# Supplementary Note: Sequential Redesign of a Three-Helix Minibinder Against a Site-Specific Integrase

## Starting design

The target was a site-specific integrase from Actinomycetota, possibly a single domain of it. Enzymes of this family cut and rejoin DNA at defined sequences. No protein in this note was made or assayed: the structures and the changes in binding are all computed.

Target sequence: MPRRYRLPLLVLDATGMRVGELEQLTWGDVDEQRGRWRVSQAVAKTGRARWVQVPPALFAAVSGLLARDDRTPERRVFETVTADRLRTAITRACTAAGVPAFSPHDLRHRRISLLHLSGVPWARIGESVGQRNLAVTANTYTHVLADESEIDYAALVR

Starting binder sequence: MKKKQLKKFKKKAKKLIKKAKKFGKKQAKKFKKVFKKNAKNPEFAVILILYFSWNIFKSAMKYLKRKRRRRRRRRR

Modelled complex:
């Protein structure tokens, strides 16, 4: 997989963002003080802006993509990445490694499910990932499997 | 740089292979084969870690779904 797709891919897994939302992210959407990114109203599929909390190691790695002096509010964070190119890069990398392909949607599904298994209420999950009509929360604790499925993103960034 | 990144990849991959054994020896054997084929190429590190993690998650969800169905069918 080309280097330019590694950070975007890890971000999709960590945040559950839609690939189109990641494509449209700008430096004006970056809140350095709180370590979070905005999905603006214009970009959000639901038409509602939201904040996406980003694991600190990924936030730092992504912030390092462009020097502060070169940033403008309109400049995209992932300038060379489109939704279609990222999907293609995933498929090609999986094929070259000899494994069945997965998609950005699979990673988002994984994130939503991990949040649910960790006990996060459906309403809060829906706010975090920008999805309406999630099922009403059920109090089911299966923490053993959730703990084993989380990724240490700090170990994978460079 | 490549040596440090490759060492971290190997450590993570081995941990995920160990976790896969909880859901079946066949899956762990598959992961070992893929790891051995690609172990020297850090270009695949991220995609393989995500592939392993996604497949472990799928296996865990299938296991939970089967347990819920069996408990409902056996309840009297």
């Amino acid at each position: 997989m080309p280097r330019r797709y590694r950070l975007p891919l890890l971000v999709l897994d960590a945040t559950g963002m839609r690939v189109g939302e990641l494509e449209q992210l700008t430096w004006g959407d970056v809140d350095e003080q709180r370590g979070r990114w905005r999905v603006s109203q214009a970009v959000a599929k639901t038409g509602r802006a939201r904040w996406v909390q980003v694991p600190p190691a990924l936030f730092a790695a992504v912030s390092g993509l462009l020097a502060r002096d070169d940033r403008t509010p309109e400049r995209r964070v992932f300038e060379t990445v489109t939704a279609d190119r990222l999907r293609t890069a995933i498929t090609r990398a999986c094929t070259a490694a000899g494994v069945p392909a997965f998609s950005p949607h699979d990673l988002r599904h994984r994130r939503i499910s991990l949040l649910h298994l960790s006990g996060v209420p459906w309403a809060r999950i829906g706010e975090s990932v920008g999805q309406r009509n999630l099922a009403v929360t059920a109090n089911t604790y299966t923490h053993v499997l959730a703990d084993e499925s989380e990724i240490d993103y700090a170990a994978l960034v460079r | 740089m490549k040596k440090k990144q490759l060492k971290k990849f190997k450590k993570k991959a081995k941990k995920l292979i160990k976790k896969a054994k909880k859901f079946g020896k066949k899956q762990a054997k598959k992961f070992k084969k893929v790891f051995k084929k690609n172990a020297k190429n850090p270009e695949f590190a991220v995609i393989l870690i995500l592939y392993f993690s996604w497949n472990i998650f799928k296996s865990a969800m299938k296991y939970l779904k089967r347990k819920r169905r069996r408990r409902r069918r056996r309840r009297r």

The binder was a 76-residue minibinder with three helices, modelled against a largely helical face of the target. Helix 3 supplied most of the nonpolar contact. Its I47 lay against target residues I90, A93, C94 and F102, and L50 against L9, D13 and F102. Y51 covered V99, P100 and F102. Further along, W54 met F102, D106 and R110, while F57 met R110, S113 and L114. Helix 1 was rich in lysine and faced acidic target residues: K12 formed a salt bridge with D152, and K22 one with E148. On helix 2, V34 touched V99, and the side chain of N38 hydrogen-bonded to the backbone of A97.

Each round below applied one or two substitutions to the baseline, meaning the best design so far. A substitution was kept only if the predicted binding improved.

## 1. Round 1: V34I and F57E

V34I with F57E on the binder: predicted binding flat vs. the baseline. Neither substitution was kept. On helix 2, I34 held the same contact with target V99 that V34 had made. On helix 3, F57 had lain against R110, S113 and L114; E57 kept R110 and L114, lost S113, and gained a hydrogen bond from its own backbone to S149. A negative charge near R110 may have offset the loss of the aromatic ring, though the pair was not tested separately.

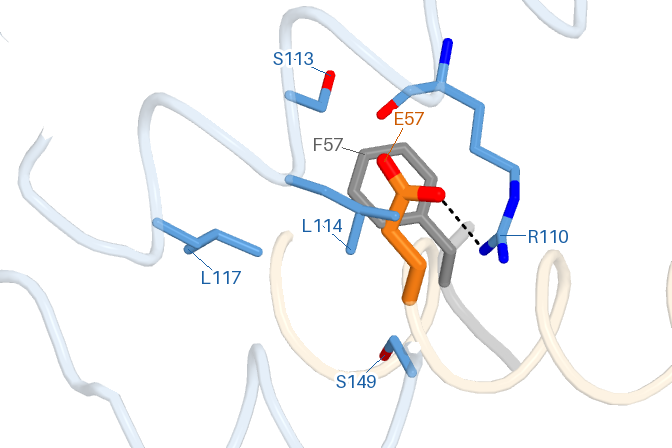
F57E, with the old side chain gray, the new one orange, and target residues R110, S113, L114, L117 and S149 blue. The close-ups each come from a single predicted structure, whose polar contacts are dashed; a bond that most other predictions lack is treated as absent in the text.

## 2. Round 2: K37E and I47V

The entry for K37E with I47V listed their predicted effect on binding as null, and the baseline stood. K37, at the end of helix 2, had only grazed target residues A97 and G98, and E37 made no lasting contact. In helix 3, I47 had rested on I90, A93, C94 and F102; the shorter V47 kept A93 and C94, gave up I90 and F102, and reached M1. Valine is smaller but still nonpolar, which may be why this pocket tolerated it.

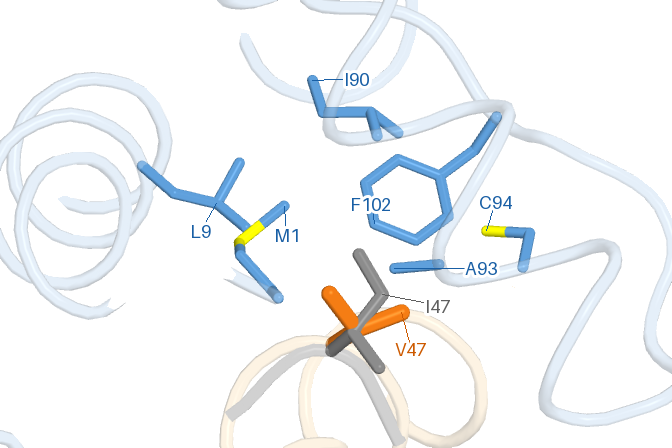
I47V, shown with target residues M1, L9, I90, A93, C94 and F102.

## 3. Round 3: K30M

With K30M made, recognition of the target was predicted to improve, and M30 was carried forward. Position 30, on helix 2, had no lasting contact with the target either before or after the substitution. Elsewhere, Q5 came to rest on R158, while K19 lost its hydrogen bond to the backbone of E148 and K22 lost both its packing and its salt bridge with E148. On balance these shifts removed contacts, so they do not explain the gain.

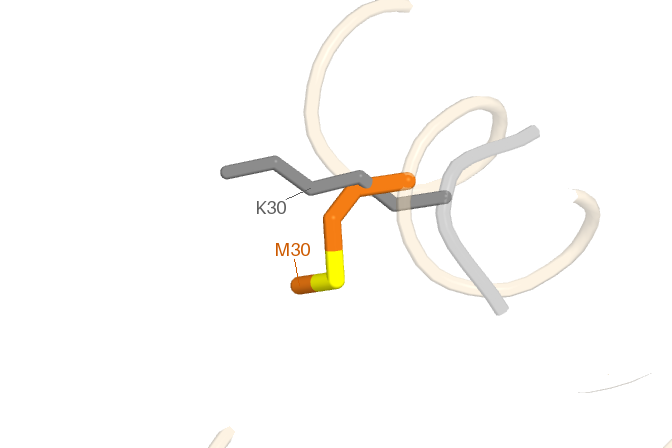
K30M, where no target residue is close enough to be drawn.

## 4. Round 4: R68L

The interface with the target after R68L was predicted to be about as stable as before, and R68 stayed. This residue lies far along helix 3, where the arginine had only brushed target residues T137, A138 and N139. L68 lightly touched V136 instead. One marginal contact replaced another, which fits the lack of change.

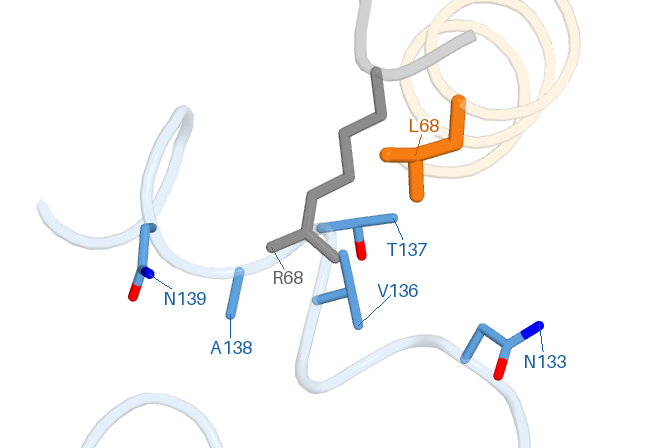
R68L, shown with target residues N133, V136, T137, A138 and N139.

## 5. Round 5: K37R

K37R on the binder: predicted binding flat vs. the baseline, so K37 was retained. In this baseline K37 lightly touched target residues A96, A97 and G98. The side chain of R37 formed a hydrogen bond to the backbone of A97. The positive charge was the same in both, and the one added polar contact apparently counted for little. Together with K37E, tested alongside another substitution, this suggests a permissive position.

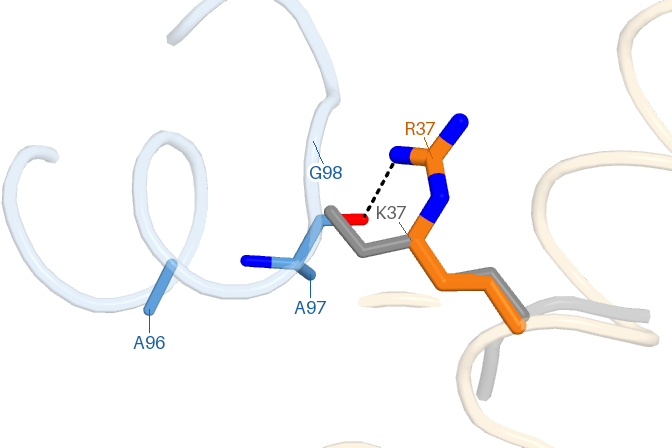
K37R, shown with target residues A96, A97 and G98.

## 6. Round 6: F57Y

The entry for F57Y listed its predicted effect on binding as null, and F57 remained. The phenylalanine lay against target residues R110 and S113. Y57 kept both, added L145, and hydrogen-bonded to S113. The tyrosine's extra contacts brought no predicted benefit. With F57E also flat in its pair, position 57 seems to accept quite different side chains.

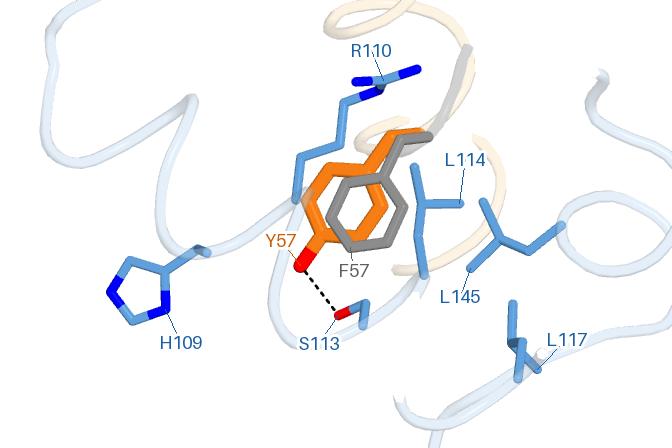
F57Y, shown with target residues H109, R110, S113, L114, L117 and L145.

## 7. Round 7: F44L

With F44L made, recognition of the target was predicted to improve, and L44 entered the baseline. Near the start of helix 3, F44 had lain against target residues A96 and A97; L44 sat against A93 and A96. A smaller nonpolar side chain may fit better over these small alanines. Nearby, E43 gained contacts with M1 and R3, and F9 reached L156, while Q5 lost R158 and V46 lost L10.

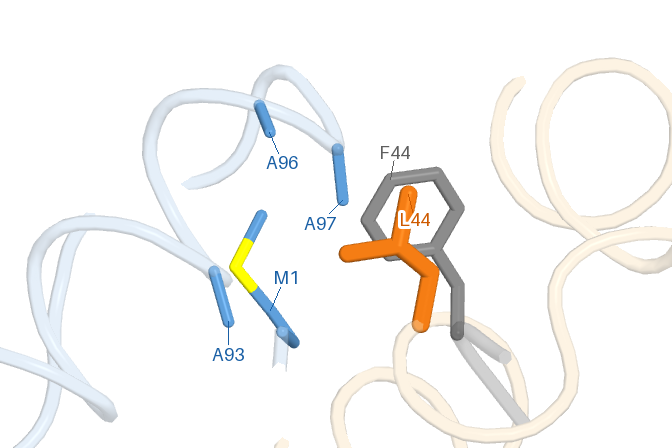
F44L, shown with target residues M1, A93, A96 and A97.

## 8. Round 8: Y51I and M61F

The interface with the target after Y51I and M61F was predicted to be far less stable, and both were dropped. In the baseline, Y51 on helix 3 covered target residues V99, P100 and F102, whereas M61, further along, had no lasting target contact. With both changed, the model no longer placed the binder reliably, so there are no new contacts to compare. Losing the aromatic ring at 51 is the likelier cause, judging by the contacts it had made, but the pair leaves M61F under suspicion too.

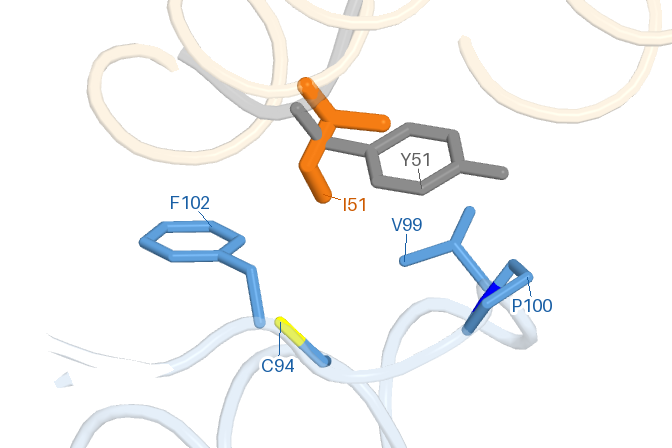
Y51I, shown with target residues C94, V99, P100 and F102.

## 9. Round 9: K12M and S53R

K12M with S53R on the binder: predicted binding up vs. the baseline, and both were carried forward. On helix 1, K12 had grazed target D152; M12 settled against I151, D152 and L156. On helix 3, S53 had lightly touched R110 and I151. R53 formed salt bridges with D13, E148 and E150, lay against R110 and I151, and made a backbone hydrogen bond to R110, despite sitting near the positive charges of R110 and R111.

The whole pose also shifted. K8 reached A155, K15 and L16 reached E150, and E43 lost M1, R3 and its salt bridge with R6. An arginine among three acidic residues is a plausible source of the gain, but the two substitutions were never separated.

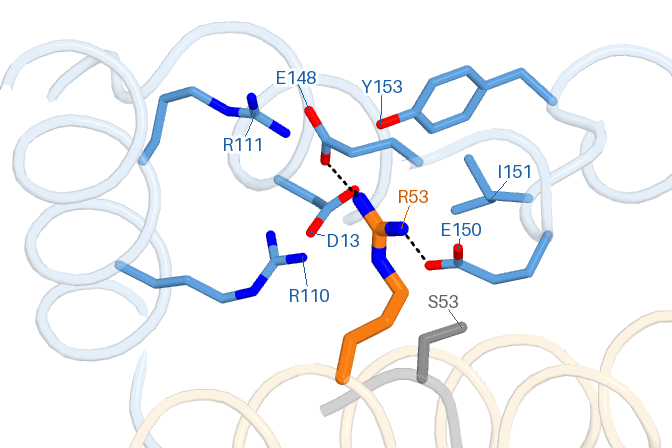
S53R, shown with target residues D13, R110, R111, E148, E150, I151 and Y153.

## 10. Round 10: L16V and L48V

The entry for L16V with L48V listed their predicted effect on binding as null, and both leucines stayed. V16, on helix 1, still touched target E150. V48, on helix 3, was left with only a slight contact with A97, where L48 had lain firmly. V34 lost V99 and V46 lost L156, while K19 gained E150 and E43 regained M1 and R3. These gains may have balanced the losses.

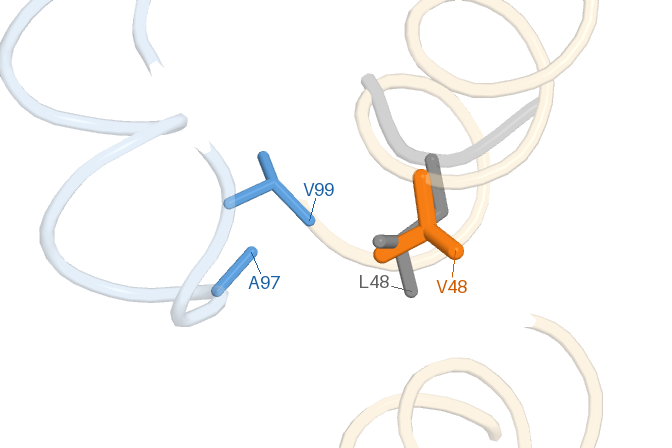
L48V, shown with target residues A97 and V99.

## 11. Round 11: I49L and R71D

With I49L and R71D made, recognition of the target was predicted to continue unaltered, and neither was kept. L49, on helix 3, held the same contact with target I151 as I49 had. Position 71, in the arginine-rich tail, had no lasting contact with either residue. Around them, the side chain of R53 gained hydrogen bonds to the backbone of E148 and to Y153, but its backbone bond to R110 was lost. Isoleucine and leucine are close in size and polarity, which fits the result.

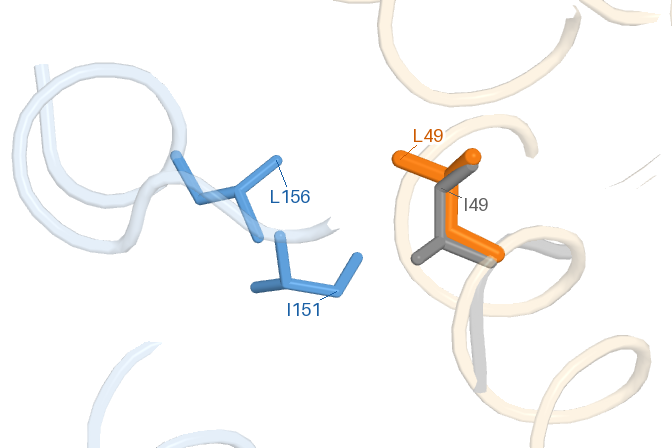
I49L, shown with target residues I151 and L156.

## 12. Round 12: Y51H

The interface with the target after Y51H was predicted to be about as stable as before, and Y51 stayed. H51 covered the same target residues, V99, P100 and F102, and its side chain added a hydrogen bond to the backbone of P100. Histidine is also aromatic, so a flat ring may be what this site requires. That reading agrees with the collapse seen when Y51I was paired with M61F.

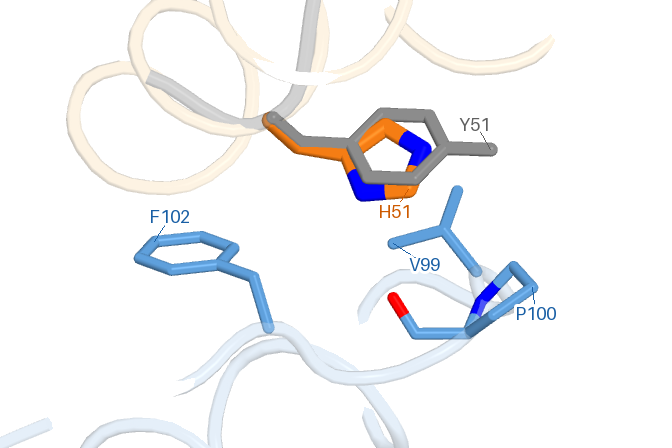
Y51H, shown with target residues V99, P100 and F102.

## 13. Round 13: R71G

R71G on the binder: predicted binding flat vs. the baseline, which kept its arginine. Position 71 had no lasting target contact before or after. Removing the whole charged side chain cost nothing in the prediction, as expected of a residue outside the interface.

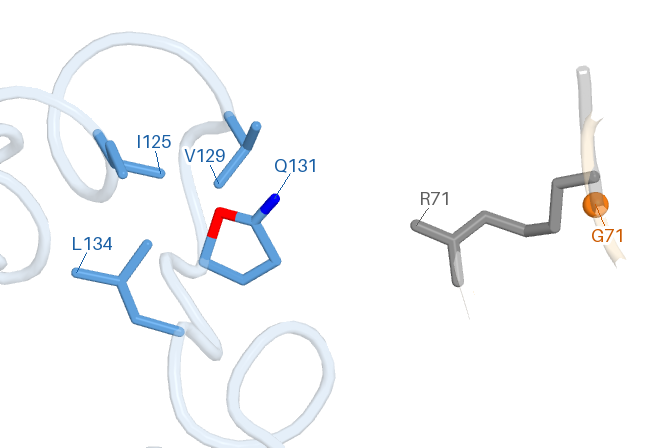
R71G, shown with target residues I125, V129, Q131 and L134.

## 14. Round 14: L16K

The entry for L16K listed its predicted effect on binding as null, and L16 remained. The leucine had touched target E150; K16 turned to D147 and formed a salt bridge there. Meanwhile K19 lost its packing against V144 and its side-chain hydrogen bonds to the backbones of V144 and D147. The new charge pairing probably did no more than replace what its neighbor gave up.

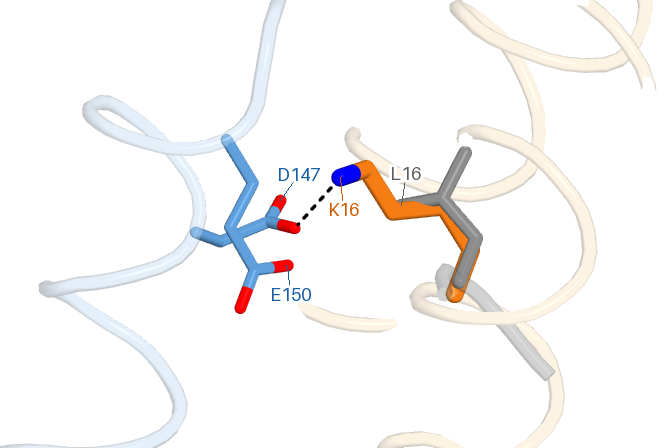
L16K, shown with target residues D147 and E150.

## 15. Round 15: M12E

With M12E made, recognition of the target was predicted to continue unaltered, and M12 stayed. The methionine had lain against target residues I151, D152 and L156. E12 kept the first two, lost L156, and hydrogen-bonded through its side chain to the backbone of D152, although its negative charge sat near that of D152. The hydrogen bond may have paid for the repulsion and the lost nonpolar contact.

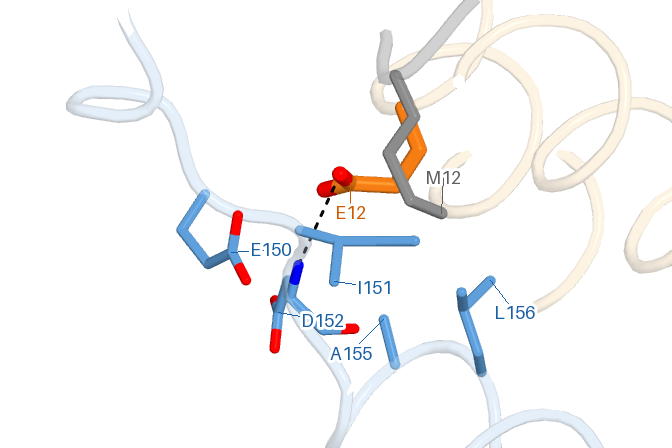
M12E, shown with target residues E150, I151, D152, A155 and L156.

## 16. Round 16: W54R and R68V

The interface with the target after W54R and R68V was predicted to be about as stable as before, and neither was adopted. On helix 3, W54 had spread over target residues F102, D106, H109 and R110. R54 kept F102 and D106, adding a salt bridge with D106, but lost H109 and R110. V68 only brushed A135. The salt bridge may have made up for the smaller nonpolar surface.

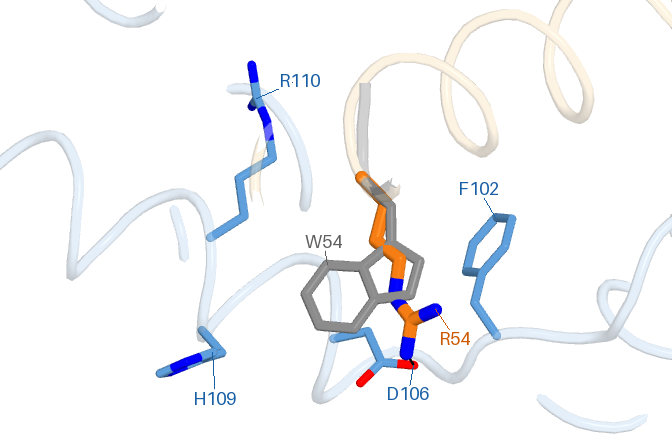
W54R, shown with target residues F102, D106, H109 and R110.

## 17. Round 17: A45F and V46A

A45F with V46A on the binder: predicted binding flat vs. the baseline, which was left unchanged. Both positions are on helix 3. Despite its size, F45 touched target L156 as lightly as A45 had. V46 had lain against R6, L10 and L156, and the smaller A46 kept only R6. I49 picked up L156 and L50 picked up L107, which may have covered the loss.

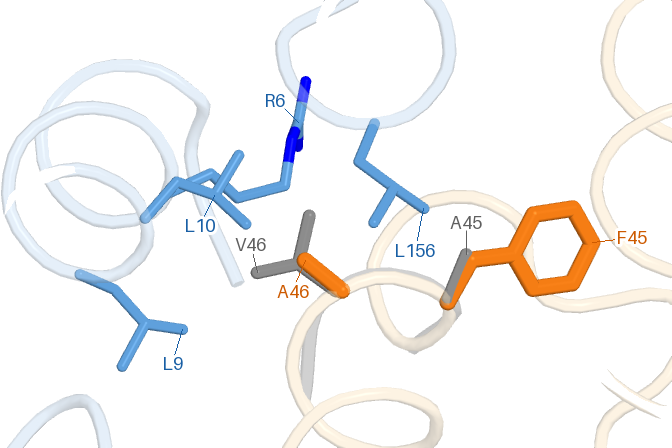
V46A and A45F, shown with target residues R6, L9, L10 and L156.

## 18. Round 18: I56A

The entry for I56A listed its predicted effect on binding as unfavorable, and I56 was retained. This helix 3 residue had only grazed target L145, and A56 made no lasting contact. M61 gained L134 in exchange. Losing nonpolar bulk may have hurt, but so slight a contact does not fully account for the decline.

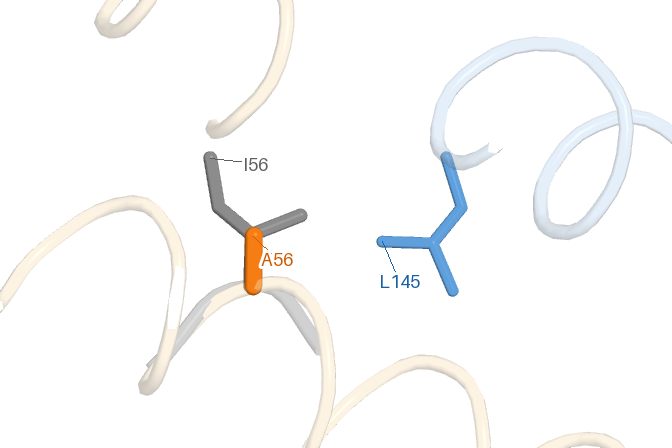
I56A, shown with target residue L145.

## Final design

The overall best was the baseline set in round 9, which differs from the start by K12M, K30M, F44L and S53R. Its binding was predicted to be far better than that of the starting design, with a confidently modelled interface.

Final binder sequence: MKKKQLKKFKKMAKKLIKKAKKFGKKQAKMFKKVFKKNAKNPELAVILILYFRWNIFKSAMKYLKRKRRRRRRRRR

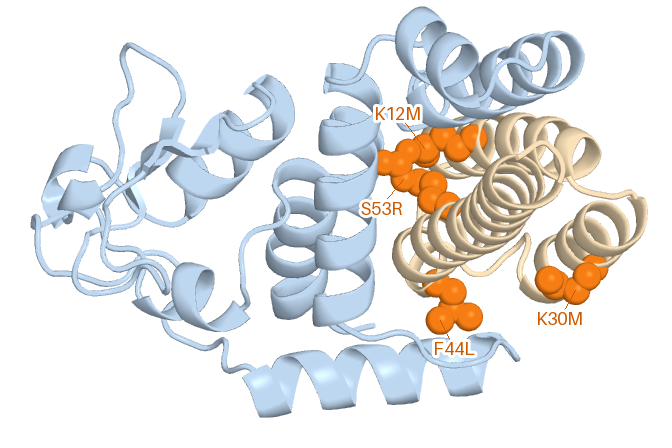
The whole final complex, with the target pale blue, the binder pale orange, and the side chains that differ from the start shown as orange spheres.

## What this target wants from a binder

The predictions favor a helix that lays nonpolar side chains along the target's own helices. Position 47 needs a modest aliphatic residue against A93 and C94; isoleucine and valine both served. Position 44, over A93, A96 and A97, favored leucine over phenylalanine. Position 51, facing V99, P100 and F102, appears to need an aromatic ring: tyrosine and histidine were equivalent, while isoleucine failed badly in a pair that leaves some doubt.

The acidic cluster of D13, E148 and E150 appears to suit a long, positively charged side chain, as with R53. That gain arrived together with K12M, so its share is unknown. At position 12, methionine and glutamate were predicted to be equivalent.

Other positions were forgiving. Position 54 accepted tryptophan or arginine beside D106, and position 57 accepted phenylalanine, tyrosine or, in a pair, glutamate. Changes at 37, 68 and 71 had no predicted effect, so effort there is poorly spent.

The predictions advise against giving up the ring at 51 or trimming I56 to alanine. They also warn against judging by contacts alone: K30M helped without touching the target, and several added hydrogen bonds and salt bridges brought no predicted gain.